Designing a helical minibinder against YceD

The surface that the binder covers on YceD, the large ribosomal RNA subunit accumulation protein of Pseudomonadota, is built from helices, strands and loops. It is rich in aspartate and glutamate, and also offers several leucines, a tyrosine and an arginine.

Target sequence: MSTRLPIEVNPFRLIEQRRELDGEFPINRFSRIADLLADNEGVIEATLSFGKNELNLPSIHGHLTGQLQLICQRCMKSCIYIIDHPIDLVMVTSDEAAERLQGSHETYLVEEGRIFLQDFVEDEILLNIPQMVMHDQCDPARPLIEALPETVSQTLDDEKENPFAVLQNLKKPGNLN

Starting binder, 63 residues: NRREEFERALRRFRRLYKRLKHRLKKAAKQLGPEEYERIARQFMRLLARYMDKVAELFEELQQ

Binder helix 1 faces target L127, Y108 and acidic residues such as E106, D123 and E124, while helix 2 reaches target L126, Q131 and R32. All structures and mutation effects here come from a model's predictions, not from measurement. Each trial mutates the best design so far, called the parent.

Trial 1. The model says that L16M, L20E and L47Q together weaken the interface. Binder M16 keeps leucine's contact with target L127 and adds D123 and L126, while position 47 has no stable target partner. Binder E20 puts a carboxylate against target L127, where a leucine lay. That mismatch is a plausible cause, although the binder also shifts and no mutation is tested alone.

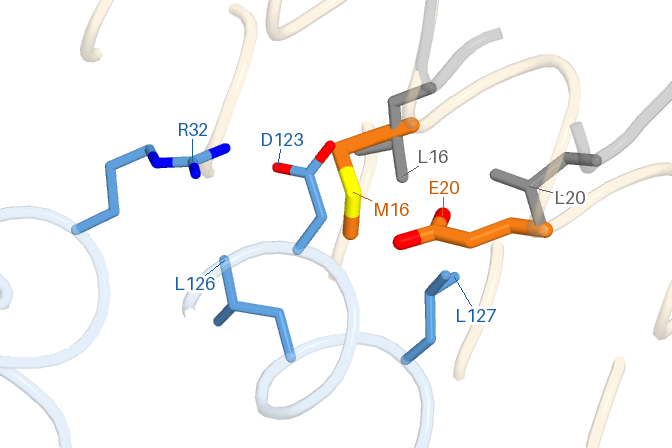
L16M and L20E near target D123, L126 and L127, with old side chains gray, new ones orange and target residues blue. Here and below, any dashes link polar atoms that lie close in one sampled model; the discussion ignores those that don't recur across predictions.

Trial 2. The R19H, Y36A, A40G variant's predicted grip is far looser than the parent's, and the model cannot place it reliably. In the parent, binder R19 lies against target L89 and L127 and forms salt bridges with E106 and E124. Histidine, shorter and mostly uncharged, probably cannot do the same. Binder positions 36 and 40 make no lasting target contact, but glycine may destabilize helix 2.

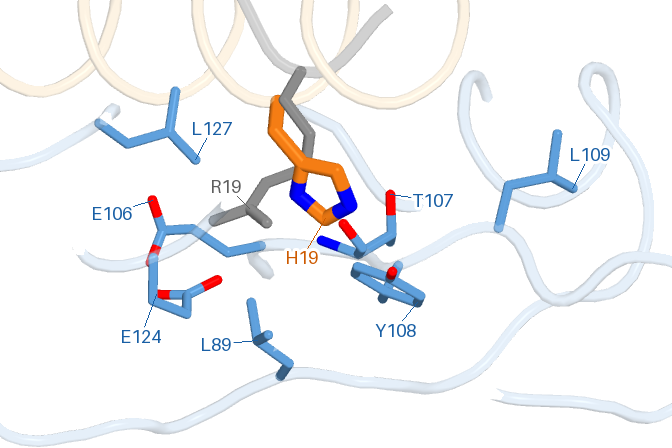
R19H among target L89, E106, E124 and L127.

Trial 3. The A40L mutation is predicted to be about neutral for binding. Neither alanine nor leucine engages the target steadily here, so the added bulk seems to have little to act on. The parent stays.

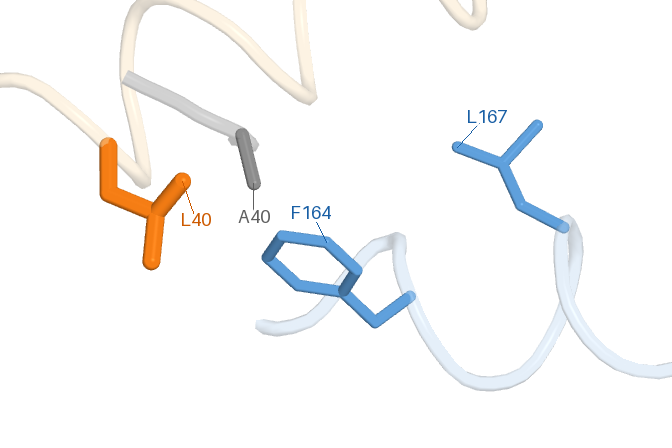
A40L with target F164 and L167.

Trial 4. Introduced into the binder, E37L and A40Y give a predicted affinity that is roughly conserved. Neither position holds a target contact before or after, which may explain why such different side chains are tolerated. Neither mutation is kept.

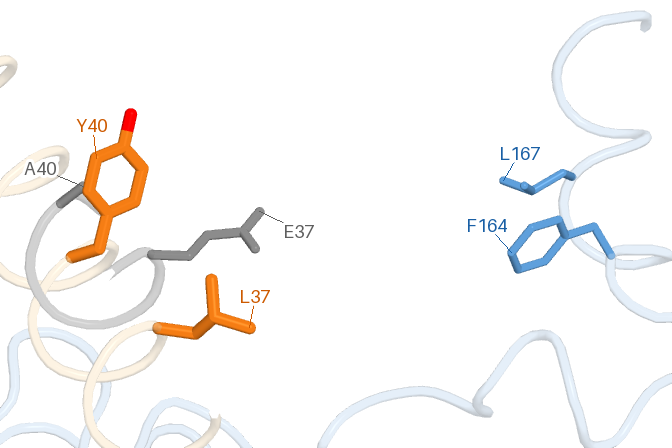
E37L and A40Y with target F164 and L167.

Trial 5. According to the model, Y17F, R19T and Q42T greatly weaken the interface, leaving no dependable binding geometry. Threonine lacks the reach and charge of binder R19. In the parent, binder Q42 hydrogen bonds to the backbone of target I129, and binder Y17 has no regular partner. Losing the arginine is a likely cause, though the other mutations may contribute.

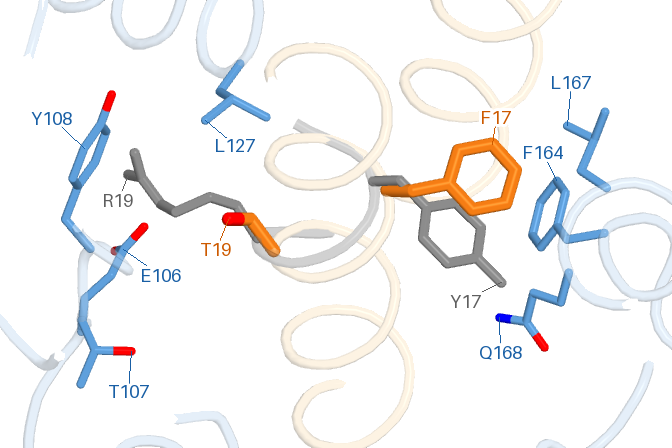
R19T and Y17F with target E106, Y108, L127 and F164.

Trial 6. The K18Y, H22Y variant's modelled grip is tighter than before. Binder Y18 trades lysine's salt bridge with target D95 for a hydrogen bond, keeps contact with L109 and spreads over A98 and E99, while its backbone bonds to Q102. Binder Y22 extends histidine's contact with target Q102 to H105 and E106. The broad rings appear to cover this patch more fully, though their contributions cannot be separated. This variant becomes the parent.

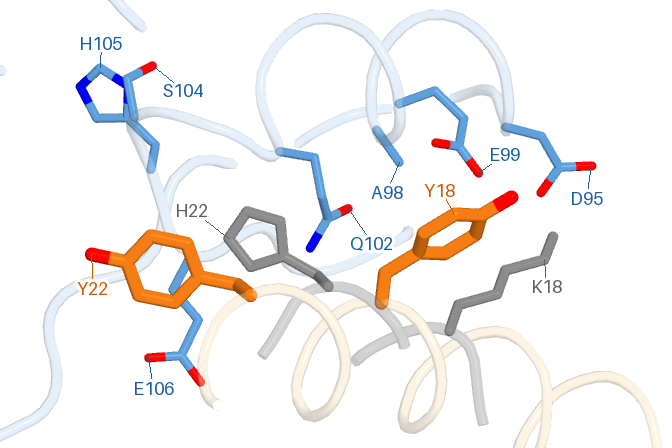
K18Y and H22Y beside target D95, A98, E99, Q102, H105 and E106.

Trial 7. The combination of R15D, R19L and R49A is predicted to hurt binding severely, and no trustworthy complex emerges. In the parent, binder R15 pairs with target D123, binder R19 with target E106 and E124, and binder R49 with target D35. Stripping these positive charges and adding a negative one probably spoils the match to an acidic surface.

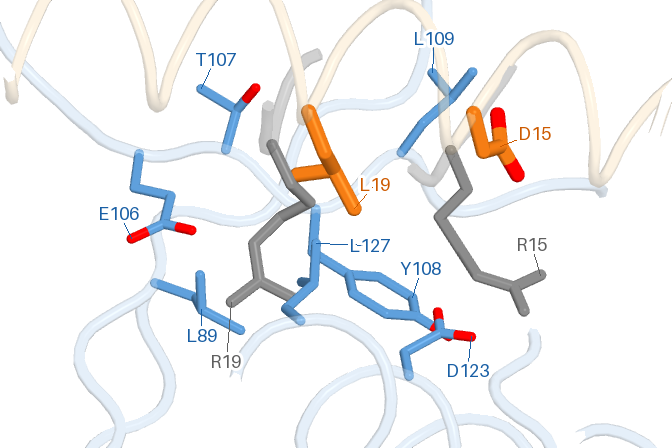
R19L and R15D, overlaid on the parent's pose, with target L89, E106, Y108, D123 and L127.

Trial 8. With Y50H, the binder's computed affinity improves. The parent's Y50 has no persistent target contact, whereas H50 rests against target R32 and hydrogen bonds to it. A neutral imidazole can accept a hydrogen bond from arginine, and the smaller ring may fit better. The binder also resettles, bringing its Q42 against target P130 and Q131. Y50H is carried forward.

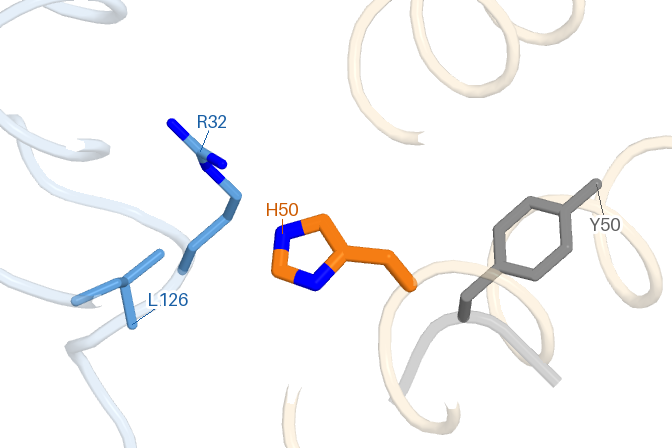
Y50H beside target R32 and L126.

Trial 9. The model says R14K leaves the interface essentially intact. Lysine keeps the salt bridges to target D95 and E111 and the contact with L109, suggesting that either long, positive side chain serves. The parent retains R14.

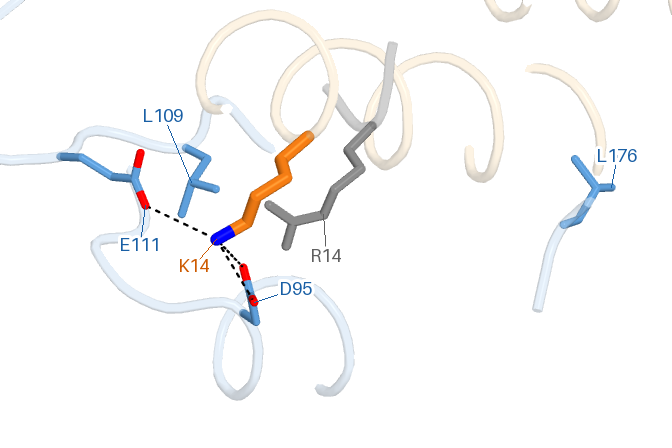
R14K with target D95, L109 and E111.

Trial 10. The R8K, R11S, Q42N variant's expected grip is hardly tighter or looser than before. Binder position 8 remains without a steady partner, and S11 replaces a salt bridge to target E111 with a hydrogen bond. The shorter binder N42 still touches target Q131 but loses P130 and the bond to the I129 backbone. These losses seem affordable, but the variant is not adopted.

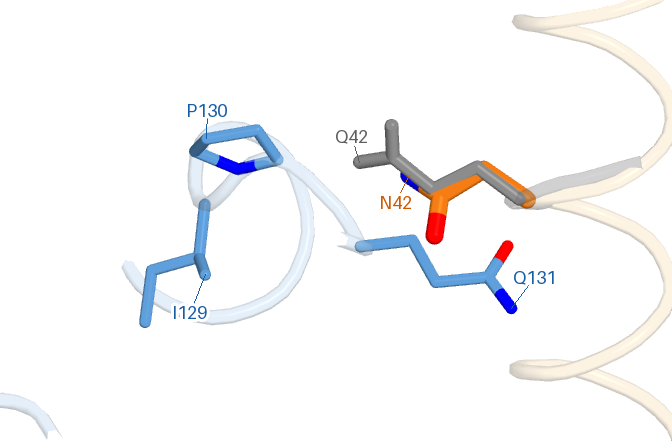
Q42N beside target I129, P130 and Q131.

Trial 11. The R15M mutation hurts predicted binding. Binder R15 hydrogen bonds to target Y108 and forms salt bridges with D119 and D123. Methionine still touches target Y108 and D123 but supplies none of those polar interactions. Because this mutation stands alone, it suggests that arginine's charged tip matters here, despite the nearby positive charge of target R32.

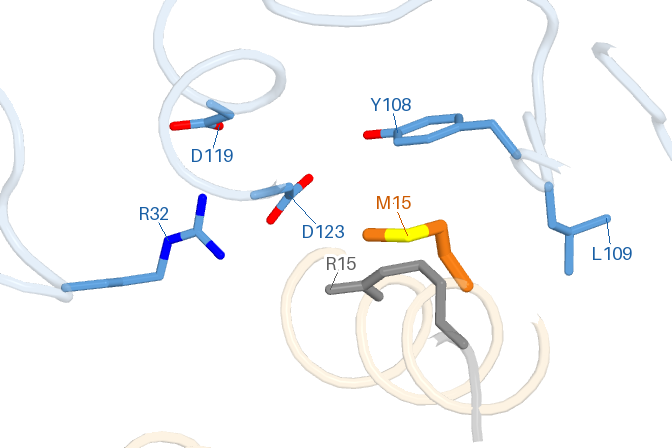
R15M among target R32, Y108, D119 and D123.

Trial 12. Introduced alone, R19K compromises the modelled affinity. Lysine preserves the salt bridges to target E106 and E124 but loses contact with L89. As the binder shifts, its R23 also loses a hydrogen bond to the backbone of target L127. Charge alone therefore seems insufficient, and arginine's longer reach and flat guanidinium group may be what fits.

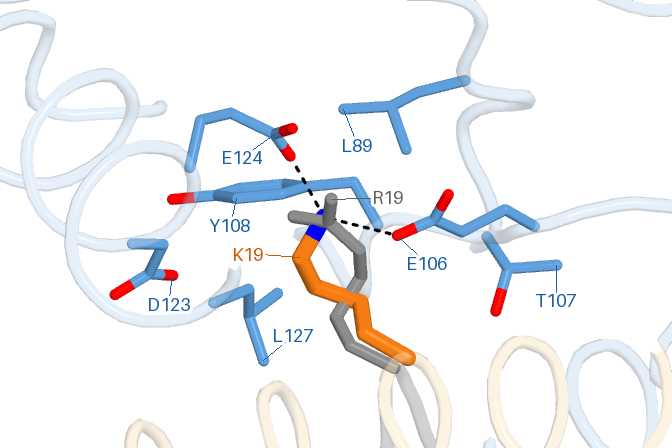
R19K among target L89, E106, E124 and L127.

Trial 13. In the model, R11S and K21A leave the interface about as strong as before. Binder S11 again hydrogen bonds to target E111, while binder A21 gives up a salt bridge to target E99 and only grazes Q102. The lost salt bridges apparently contribute little. The parent is unchanged.

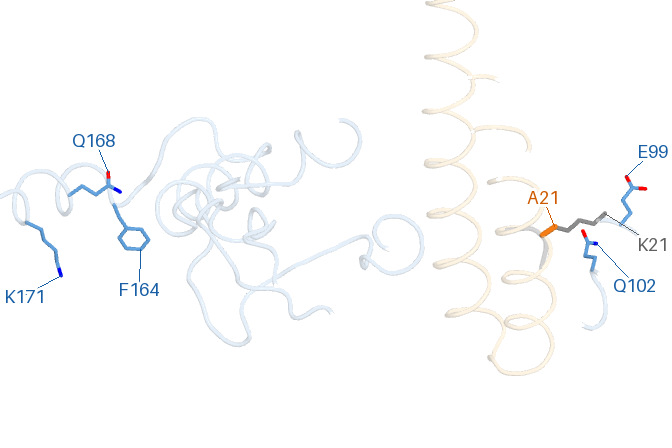
K21A with target E99 and Q102.

Trial 14. The Y17R, K21R, L46I variant's computed grip is looser than the parent's. Binder R21 keeps lysine's contacts with target E99 and Q102, binder I46 still meets target L126, and position 17 loses only a glancing touch on target E99. The binder moves and its Q42 leaves target P130, but the contacts do not clearly explain the decline.

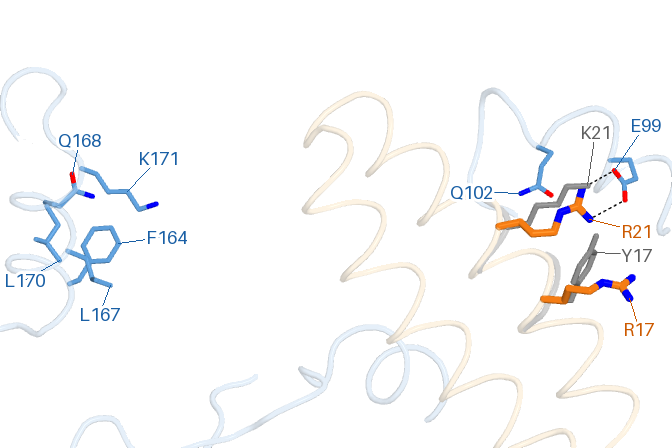
K21R and Y17R with target E99, Q102, F164 and L167.

Trial 15. Together, R8K, R12D and K25E are predicted to help binding. The parent's R12 sits close to target R32, a like charge. Binder D12 makes a salt bridge there instead, although it lies near the negative target D119 and D123. Binder K8 takes over the bridge to target D119, and position 25 still only brushes target Q102. Better charge pairing is a reasonable explanation, but no single mutation can be credited. All three enter the parent.

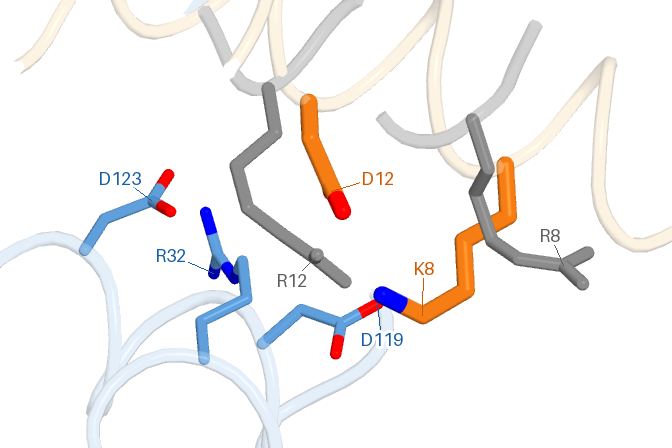
R12D and R8K with target R32, D119 and D123.

Trial 16. Added to this parent, R11S and K53R give an expected affinity that is about the same. Serine hydrogen bonds to target E111, which arginine simply lay against, and binder position 53 has no consistent target contact in either form. Neither mutation is kept.

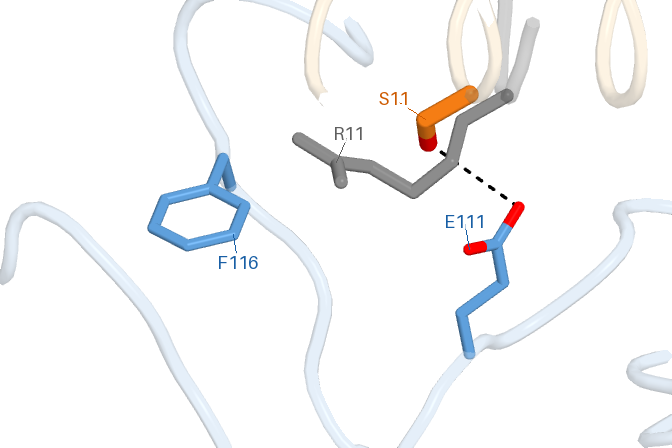
R11S with target E111 and F116.

The best design is the one from trial 15. It carries R8K, R12D, K18Y, H22Y, K25E and Y50H, and its interface is confidently modelled and predicted to be far better than the starting one.

Final binder: NRREEFEKALRDFRRLYYRLKYRLEKAAKQLGPEEYERIARQFMRLLARHMDKVAELFEELQQ

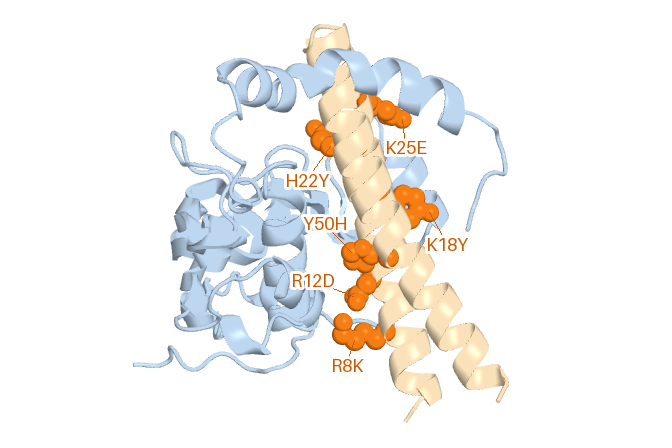
The final complex, with the target pale blue, the binder pale orange and side chains that differ from the start as orange spheres.

The predictions favor a binder anchored by arginines on helix 1: R15 for target Y108 and D123, and R19 for target L89, E106, E124 and L127. Around them, the favored design has leucines at 16 and 20 against target L127, and tyrosines at 18 and 22 over the target patch from D95 to E106. Target R32 appears to prefer complementary partners, namely histidine at binder position 50 and aspartate at 12, the latter accompanied by lysine at 8 for target D119. Binder L46 covers target L126, though its role is not tested alone.

Binder positions 11, 37 and 53 tolerate the substitutions tried, as do 14 with lysine and 40 with larger residues, all without predicted gain. The predictions argue against removing the positive charge at 15 or replacing R19, even with lysine. Less certainly, since the evidence comes from combined mutations, they also discourage an acid at 20 and glycine within helix 2.